# Designing a nanobody against an aryl-sulfate sulfotransferase

The target is an aryl-sulfate sulfotransferase from Alphaproteobacteria, possibly just one domain of it.

Target sequence: MSSLVLRNVTIAGHRTSVRLEPSLWQALEEICNREETDLNDLCSEIAGRPRRGGFTSALREFIVSYYRGMAGGVTRNSAMALR

Starting nanobody, numbered sequentially along the chain: EVQLVESGGGLVQPGGSLRLSCAASGRTESIKAMAWFRQAPGQEREFVAGITVLTGYTLYADSVRGRFTNSRDNSKNTLYLQMNSLRAEDTAVYYCAAIRRGKSPDLSRLEEYDYWGQGTLVTVSS

Predicted starting complex, target first:
């Protein structure tokens, strides 16, 4: 069983503790670099959306949706991404 | 370069509905957020509703919350504003705007928006 890593993020001016697997933290860092945003802004946006579950579940779902969207669009955007 | 073209404005009676569209073209992959602003005669341009592209986070001005719905079709790069329960005070030119990547997505700040459409007129009158 993988250990969860605790990190603090700032959401709407408040520090919030989040526990995610290391690979998911790495995925969020990759998304932030690719999309030219920072982790606090990204987390604040996700926290501000309507949701049925907890914040950590929303983060995991966002990460999955992001990479699924990239896979569906890879051909259209591959040449642009390489430049 | 990004071009924004609004459509859907018109004359409507109080209590009526309109749906505005904003089609984005050009380098649309550079858009981080899109929003609607409006400007009534003699007034400053004011924020109406905005949405972030990456996460879909949506913010509304208090004056329209519950009456207007902002949404975006990612496949068409089109922003929509569904306006219900329209009032005379909603009469304005409505502008579509976009924030480019590399900026903080403060949706309500007019100064953050790099691209603007020419606007579409909405008139609410009996």
């Amino acid at each position: 069983m993988s250990s969860l890593v605790l990190r603090n993020v700032t959401i709407a001016g408040h520090r919030t503790s989040v526990r995610l697997e290391p690979s998911l933290w790495q995925a969020l860092e990759e998304i932030c670099n690719r999309e030219e945003t920072d982790l606090n802004d990204l987390c604040s946006e996700i926290a501000g959306r309507p949701r049925r579950g907890g914040f950590t579940s929303a983060l995991r779902e966002f990460i999955v949706s992001y990479y699924r969207g990239m896979a569906g669009g890879v051909t259209r955007n591959s040449a642009m991404a390489l430049r | 370069e990004v071009q924004l073209v609004e459509s859907g404005g018109g004359l409507v009676q109080p209590g009526g509905s309109l749906r505005l569209s904003c089609a984005a073209s050009g380098r649309t992959e550079s858009i981080k957020a899109m929003a609607w602003f409006r400007q009534a005669p003699g007034q400053e341009r004011e924020f109406v509703a905005g949405i972030t592209v990456l996460t879909g986070y949506t913010l509304y001005a208090d004056s329209v919350r519950g009456r207007f719905t902002n949404s975006r079709d990612n496949s068409k790069n089109t922003l929509y504003l569904q306006m219900n329960s329209l009032r005379a005070e909603d009469t304005a030119v409505y502008y579509c705007a976009a924030i480019r990547r590399g900026k903080s997505p403060d949706l309500s700040r007019l100064e953050e928006y790099d691209y603007w459409g020419q606007g579409t007129l909405v008139t609410v009158s009996s």

Every structure and binding change here is a computer model's prediction, and none is a measurement.

## The CDR2 and CDR1 loops

Step 1 pairs two swaps in the nanobody's CDR2, p.Leu54Met and p.Tyr57Phe, for a large predicted loss. In the starting design, Leu54 nestles among the target's Glu35, Leu42, Phe62 and Tyr66, while Tyr57 lies against the target's Glu45 and Gly48. The variant has no reliable docking position. Methionine is more flexible than leucine and phenylalanine lacks tyrosine's hydroxyl, but either swap could be responsible. The starting sequence remains the working design.

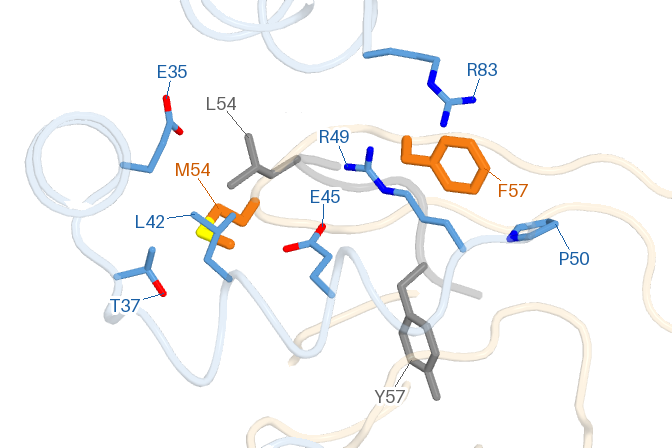
The swaps p.Leu54Met and p.Tyr57Phe, with old side chains in gray, new ones in orange and target residues, including Glu35, Leu42 and Glu45, in blue. In every panel, a dashed line is a polar contact in that particular model; a bond that most other predictions lack is treated as absent in the text.

Step 2 tries p.Tyr57Arg, which scores far below the working design. A positive charge near the target's Glu45 looks attractive on paper, yet the model cannot place this variant with confidence. A flexible arginine may be a poor substitute for a flat ring resting on the target's Glu45 and Gly48.

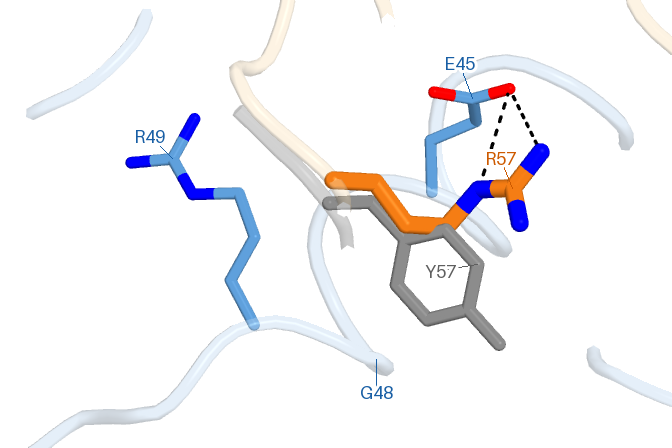
The p.Tyr57Arg swap beside the target's Glu45, Gly48 and Arg49.

In step 3, p.Leu54Trp brings a large predicted loss. The leucine fits a mostly hydrophobic patch around the target's Leu42, Phe62 and Tyr66, whereas tryptophan yields no dependable complex. Its double ring is probably too bulky for that space.

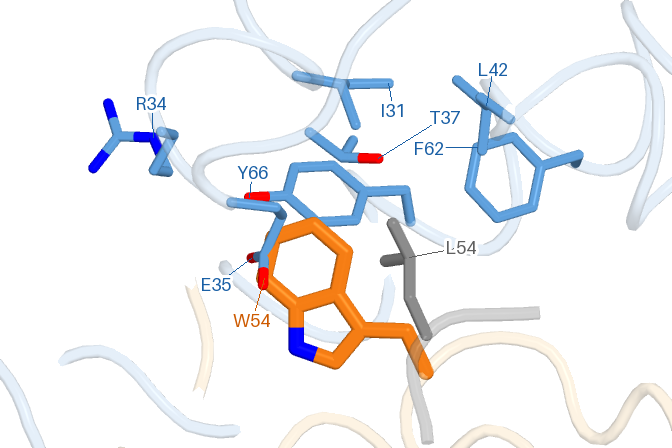
The p.Leu54Trp variant overlaid on the earlier pose, near the target's Glu35, Leu42, Phe62 and Tyr66.

Step 4 moves to CDR1 with p.Glu29Phe and lands far below the working design. The nanobody's Glu29 has no lasting contact with the target, so the contacts do not explain why the binding mode becomes uncertain.

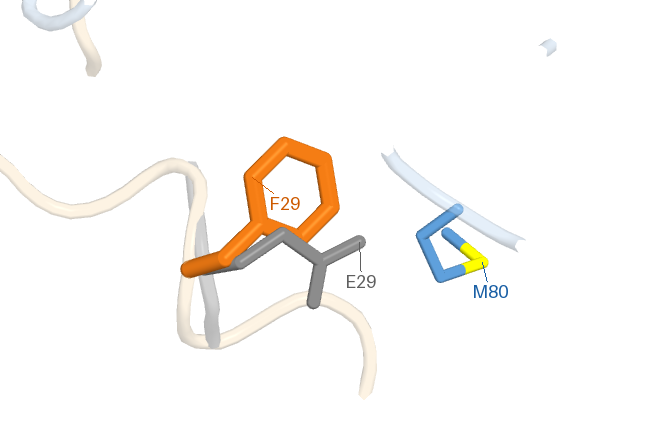
The p.Glu29Phe variant laid onto the earlier pose, with the target's Met80.

Step 5 combines p.Glu29Tyr with p.Tyr57Ser, and the predicted loss is large. Serine is too small to cover the target's Glu45 and Gly48 as Tyr57 does, and position 29 again trades a charge for an aromatic ring. Either could account for the lack of a trustworthy pose.

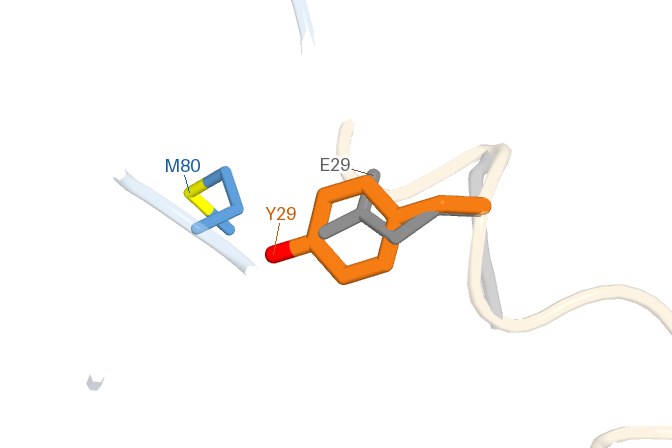
The p.Glu29Tyr swap superimposed on the earlier pose, with the target's Met80.

With p.Thr52Val, step 6 scores far below the working design. Thr52 in CDR2 touches the target's Glu45 and hydrogen-bonds to it. Valine has nearly the same shape but a methyl in place of the hydroxyl, and the docking becomes unreliable. That close comparison suggests the hydrogen bond is what matters here.

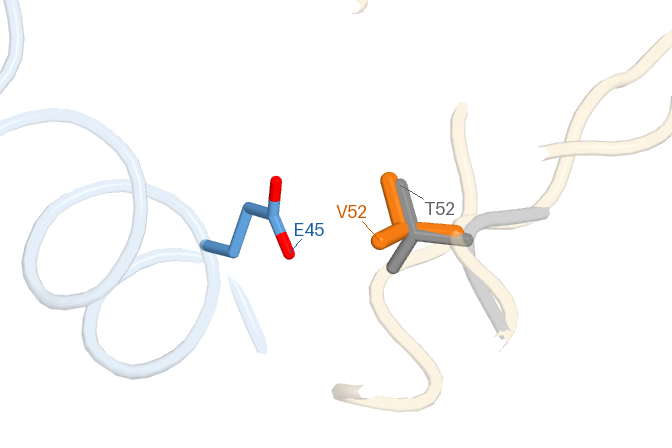
The p.Thr52Val variant placed on the earlier pose, next to the target's Glu45.

Step 7, p.Thr55Ala, gives a large predicted loss. Thr55 also hydrogen-bonds to the target's Glu45, fits against its Glu45, Ile46 and Phe62, and reaches its Arg49 through a backbone hydrogen bond. The alanine variant finds no convincing position, plausibly because it gives up both the hydroxyl and much of the packing surface. None of these swaps is carried forward.

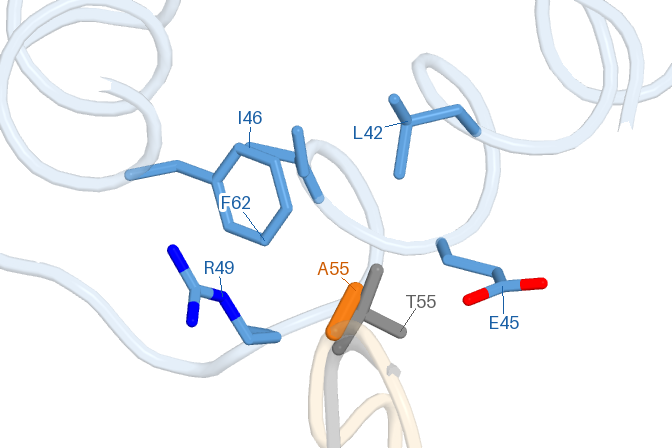
The p.Thr55Ala swap among the target's Leu42, Glu45, Ile46, Arg49 and Phe62.

## CDR3 and CDR2 along the acidic face

Step 8 puts p.Leu110Pro into CDR3, with essentially no predicted change. Neither residue makes steady contact with the target. Elsewhere in the loop, Ser104 picks up a hydrogen bond to the target's Asp41, but with no net benefit, and the working design keeps its leucine.

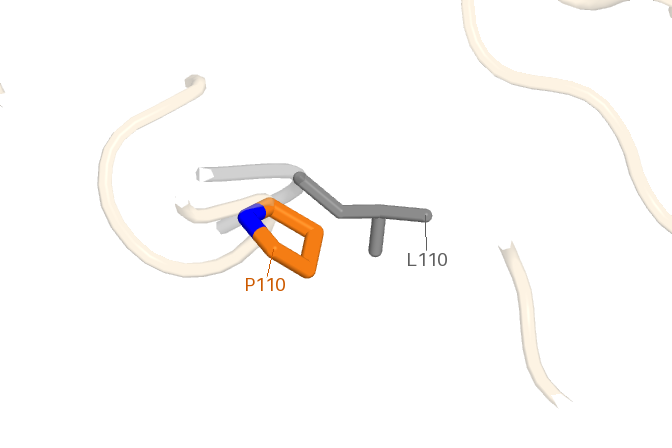
The p.Leu110Pro swap, with no target residue near enough to be drawn.

For step 9 the swap is p.Arg101Gln, and the result is a large predicted loss. Arg101 in CDR3 leans on the target's Glu35 and Glu36 and forms a salt bridge with Glu35. Glutamine is polar but neutral, so the missing charge is a likely reason the model no longer settles on a complex.

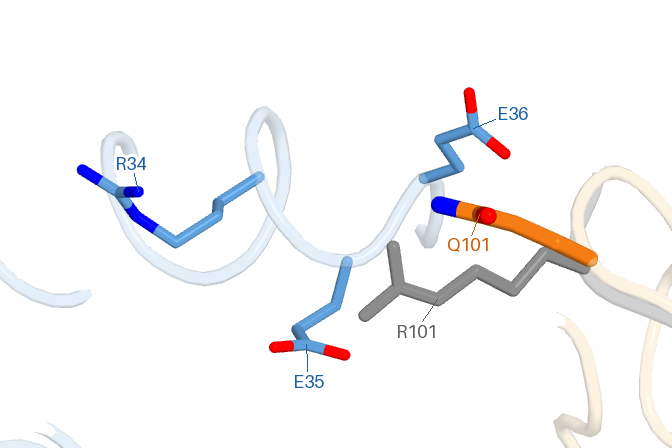
The p.Arg101Gln variant overlaid on the earlier pose, by the target's Arg34, Glu35 and Glu36.

Step 10 joins p.Tyr57Asp to p.Pro105His and scores far below the working design. Aspartate puts a negative charge where the tyrosine meets the target's Glu45, while histidine adds bulk where Pro105 rests on the target's Asp41. Repulsion or crowding could explain the uncertain docking, and this step cannot separate them.

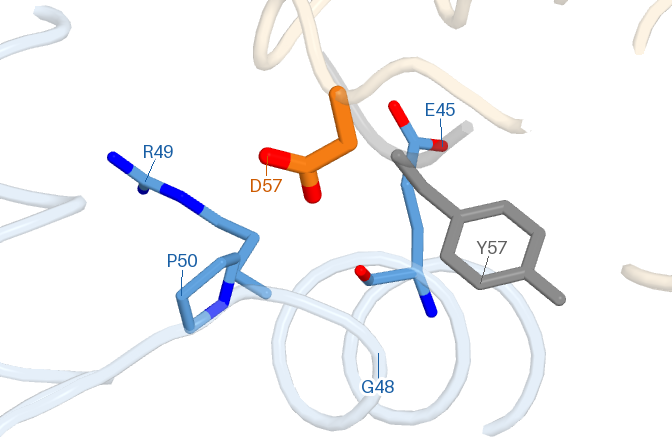
The p.Tyr57Asp swap near the target's Glu45, Gly48 and Arg49.

Step 11 joins p.Thr52Ser to p.Pro105Gly and scores above the working design. Ser52 keeps the hydrogen bond to the target's Glu45, though it loses threonine's packing there. Gly105 replaces proline's contact with the target's Asp41 with a backbone hydrogen bond, and Tyr57 now also touches the target's Arg49.

The chemistry is plausible: serine retains the hydroxyl that valine lacked, and glycine offers flexibility and a backbone NH that proline does not have. Neither swap can take the credit alone, and both enter the working design.

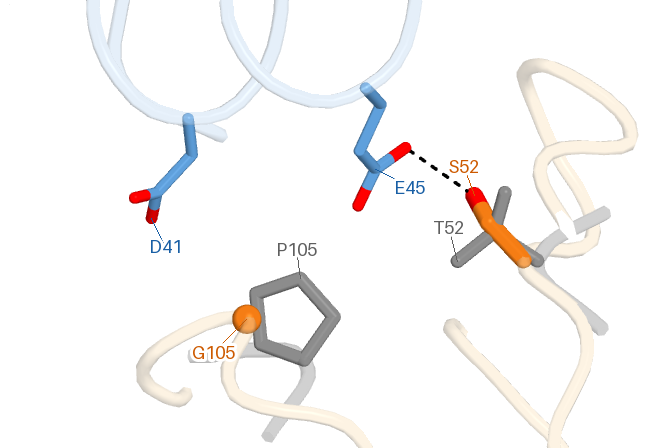
The swaps p.Pro105Gly and p.Thr52Ser with the target's Asp41 and Glu45.

## CDR3 around target Glu35, Glu36 and Asp41

Step 12 tests p.Ser104Thr, a predicted loss against the updated working design. Ser104 only grazes the target's Asp41, whereas Thr104 makes a backbone hydrogen bond to it and also hydrogen-bonds to the target's Glu45. The nanobody's Lys32 gains a hydrogen bond to the backbone of the target's Glu36 as well.

However, the pose shifts. Arg101 loses its salt bridge to the target's Glu35 and its contact with Glu36, and the nanobody's Gly102 loses its backbone-to-backbone hydrogen bond with that same Glu36. The new bonds seem to be worth less than the ones they displace, and Ser104 stays.

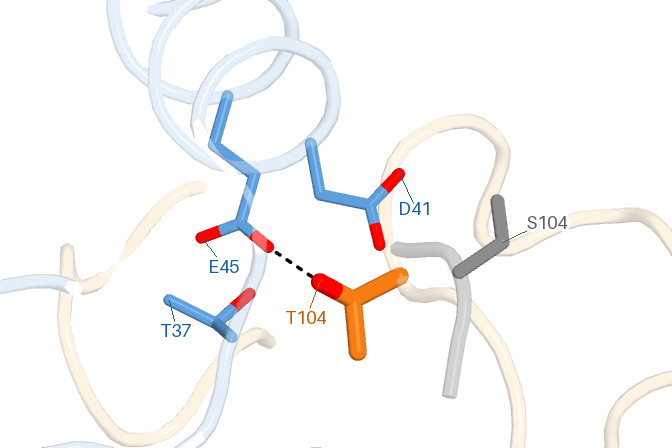
The p.Ser104Thr swap, with the old binder laid onto the new pose, near the target's Thr37, Asp41 and Glu45.

Step 13, p.Arg101Asn, falls far below the working design. Asparagine is short and neutral, so it cannot replace the salt bridge to the target's Glu35. As with glutamine, no credible pose emerges.

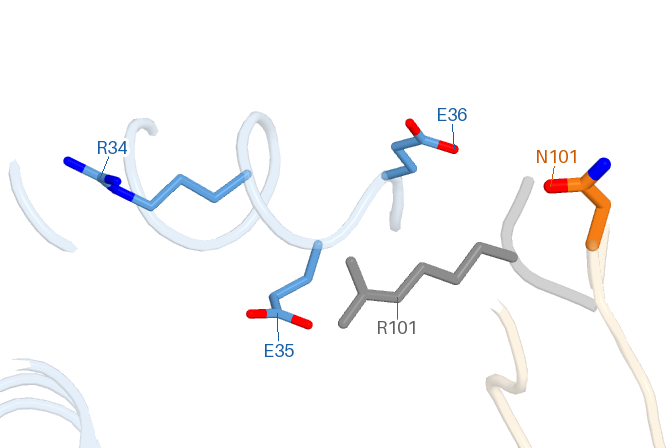
The p.Arg101Asn variant set on the earlier pose, beside the target's Arg34, Glu35 and Glu36.

Together, p.Ser52Pro and p.Arg101Ile produce a large predicted loss in step 14. Proline removes the hydroxyl that bonds to the target's Glu45, and isoleucine removes the charge that pairs with its Glu35. Either might be enough to leave the complex poorly defined.

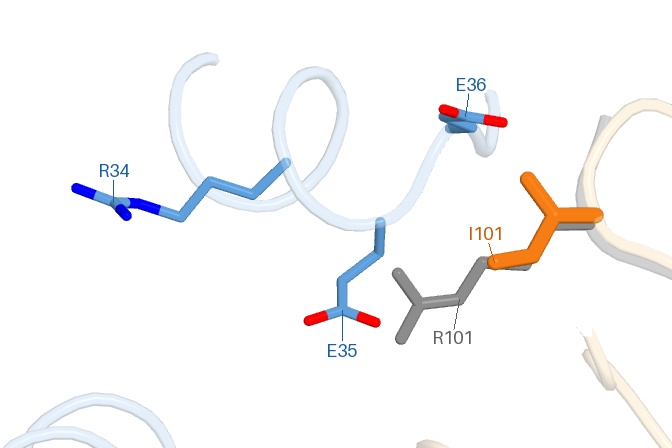
The p.Arg101Ile swap superimposed on the earlier pose, with the target's Arg34, Glu35 and Glu36.

In step 15, p.Arg101Lys brings a predicted gain. The pose shifts, and Lys101 keeps both the salt bridge to the target's Glu35 and the contact with Glu36, though it no longer packs against Glu35. This supports the idea that the position needs a positive charge on a long side chain. The contacts do not show why lysine does better than arginine. Lys101 joins the working design.

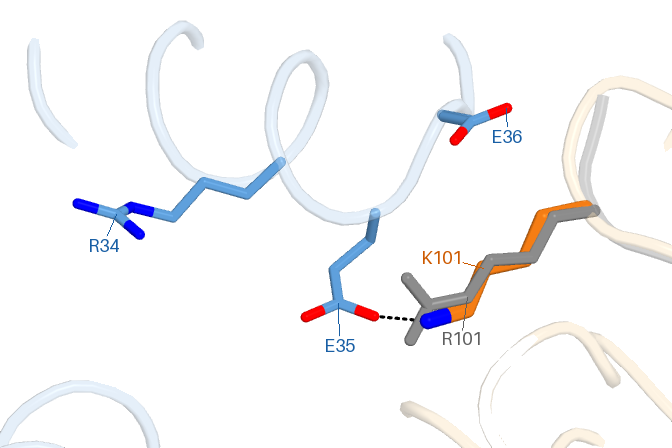
The p.Arg101Lys swap facing the target's Arg34, Glu35 and Glu36.

## Nanobody positions 57, 101 and 104

Step 16 applies p.Tyr57Phe and p.Lys101Ser, scoring far below the working design. Phenylalanine keeps the ring that covers the target's Glu45, Gly48 and Arg49, but serine cannot form the salt bridge to its Glu35. Losing that charge could explain the unreliable docking by itself, so the value of the tyrosine hydroxyl stays open.

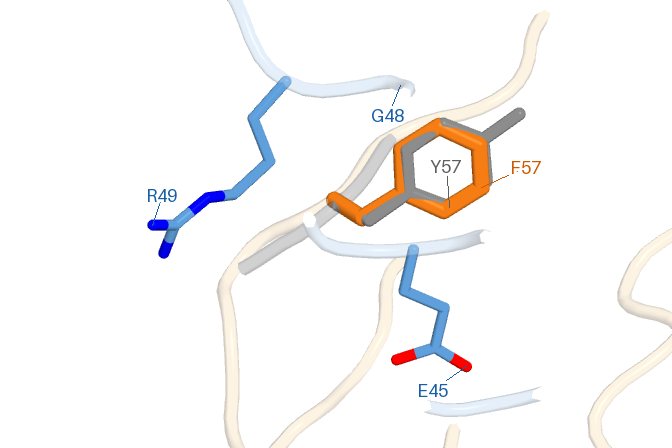
The p.Tyr57Phe swap overlaid on the earlier pose, with the target's Glu45, Gly48 and Arg49.

A pair of charged swaps, p.Tyr57Lys and p.Ser104Asp, makes step 17 a large predicted loss. Lysine gives up the ring's contacts near the target's Arg49, itself positive, and aspartate brings a negative charge close to the target's Asp41. The model cannot place the variant securely, and both swaps are suspects.

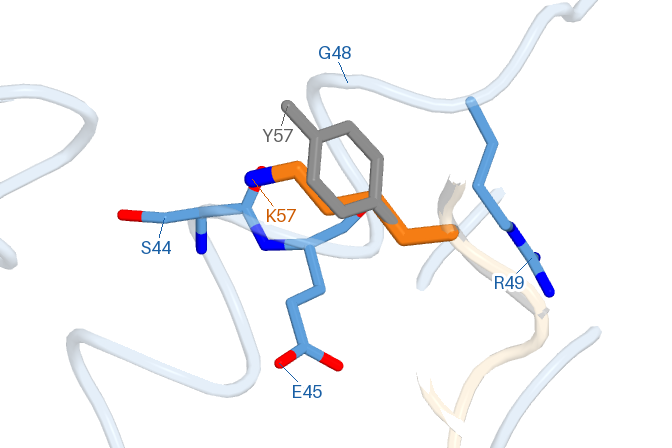
The p.Tyr57Lys swap laid onto the earlier pose, near the target's Ser44, Glu45, Gly48 and Arg49.

Step 18 makes the single swap p.Tyr57Asn, which scores far below the working design. Asn57 still touches the target's Glu45 and Arg49 but no longer reaches Gly48. Elsewhere, Thr55 loses contact with the target's Ile46, and Gly102 loses its backbone bond to the target's Glu36. The tyrosine may therefore help seat the whole nanobody, beyond making contacts of its own.

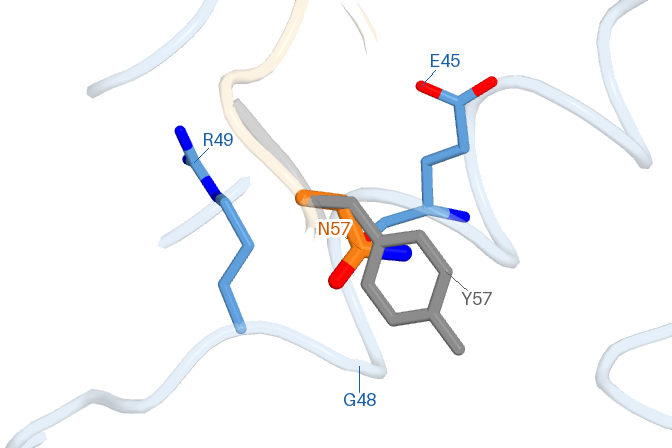
The p.Tyr57Asn swap beside the target's Glu45, Gly48 and Arg49.

Step 19 combines p.Lys101Leu and p.Ser104Tyr for a large predicted loss. Leucine cannot pair with the charge on the target's Glu35, and tyrosine puts a large ring where serine just brushes the target's Asp41. No dependable pose results, and the two effects cannot be told apart.

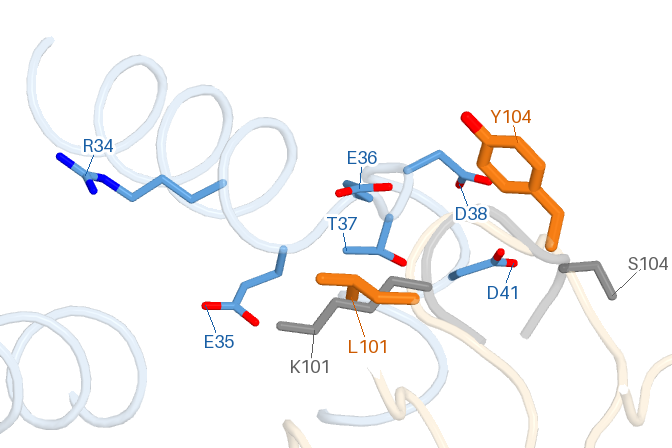
The p.Lys101Leu and p.Ser104Tyr variant on the earlier pose, with the target's Glu35, Glu36, Thr37 and Asp41.

## The whole interface

The best design is the one from step 15, carrying p.Thr52Ser, p.Arg101Lys and p.Pro105Gly. It scores above the starting nanobody, and its interface is predicted with confidence.

Final sequence: EVQLVESGGGLVQPGGSLRLSCAASGRTESIKAMAWFRQAPGQEREFVAGISVLTGYTLYADSVRGRFTNSRDNSKNTLYLQMNSLRAEDTAVYYCAAIRKGKSGDLSRLEEYDYWGQGTLVTVSS

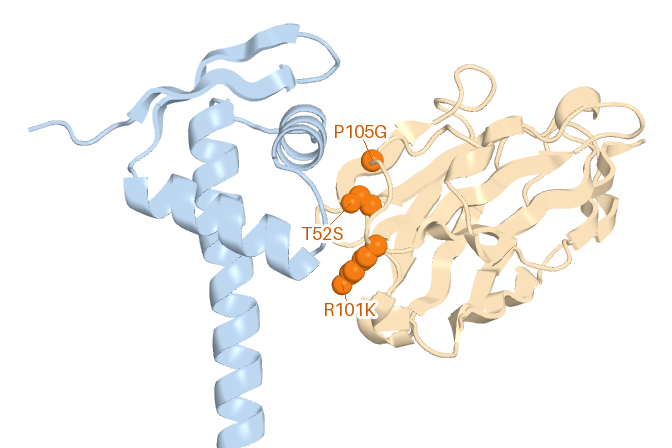
The whole final complex, with the target in pale blue, the nanobody in pale orange and the side chains that differ from the start as orange spheres.

In CDR2, the predictions favor small hydroxyl-bearing residues, Ser52 and Thr55, that hydrogen-bond to the target's Glu45, with Thr55 also fitting against its Ile46 and Phe62. They favor a medium-sized hydrophobic residue, Leu54, against the target's Phe62 and Tyr66, and Tyr57 lying across its Glu45, Gly48 and Arg49.

In CDR3, they favor a positive charge at position 101 to pair with the target's Glu35, with lysine ahead of arginine. The nanobody's Gly102 and Gly105 add backbone hydrogen bonds to the target's Glu36 and Asp41, although Gly105 is tested only alongside Ser52.

The predictions argue against a neutral residue at 101, removing the hydroxyl at 52 or 55, tryptophan at 54 and replacing Tyr57. They also disfavor an aromatic ring at 29, for reasons the contacts do not reveal, and new bonds at 104 that come at the cost of the hold on the target's Glu35 and Glu36.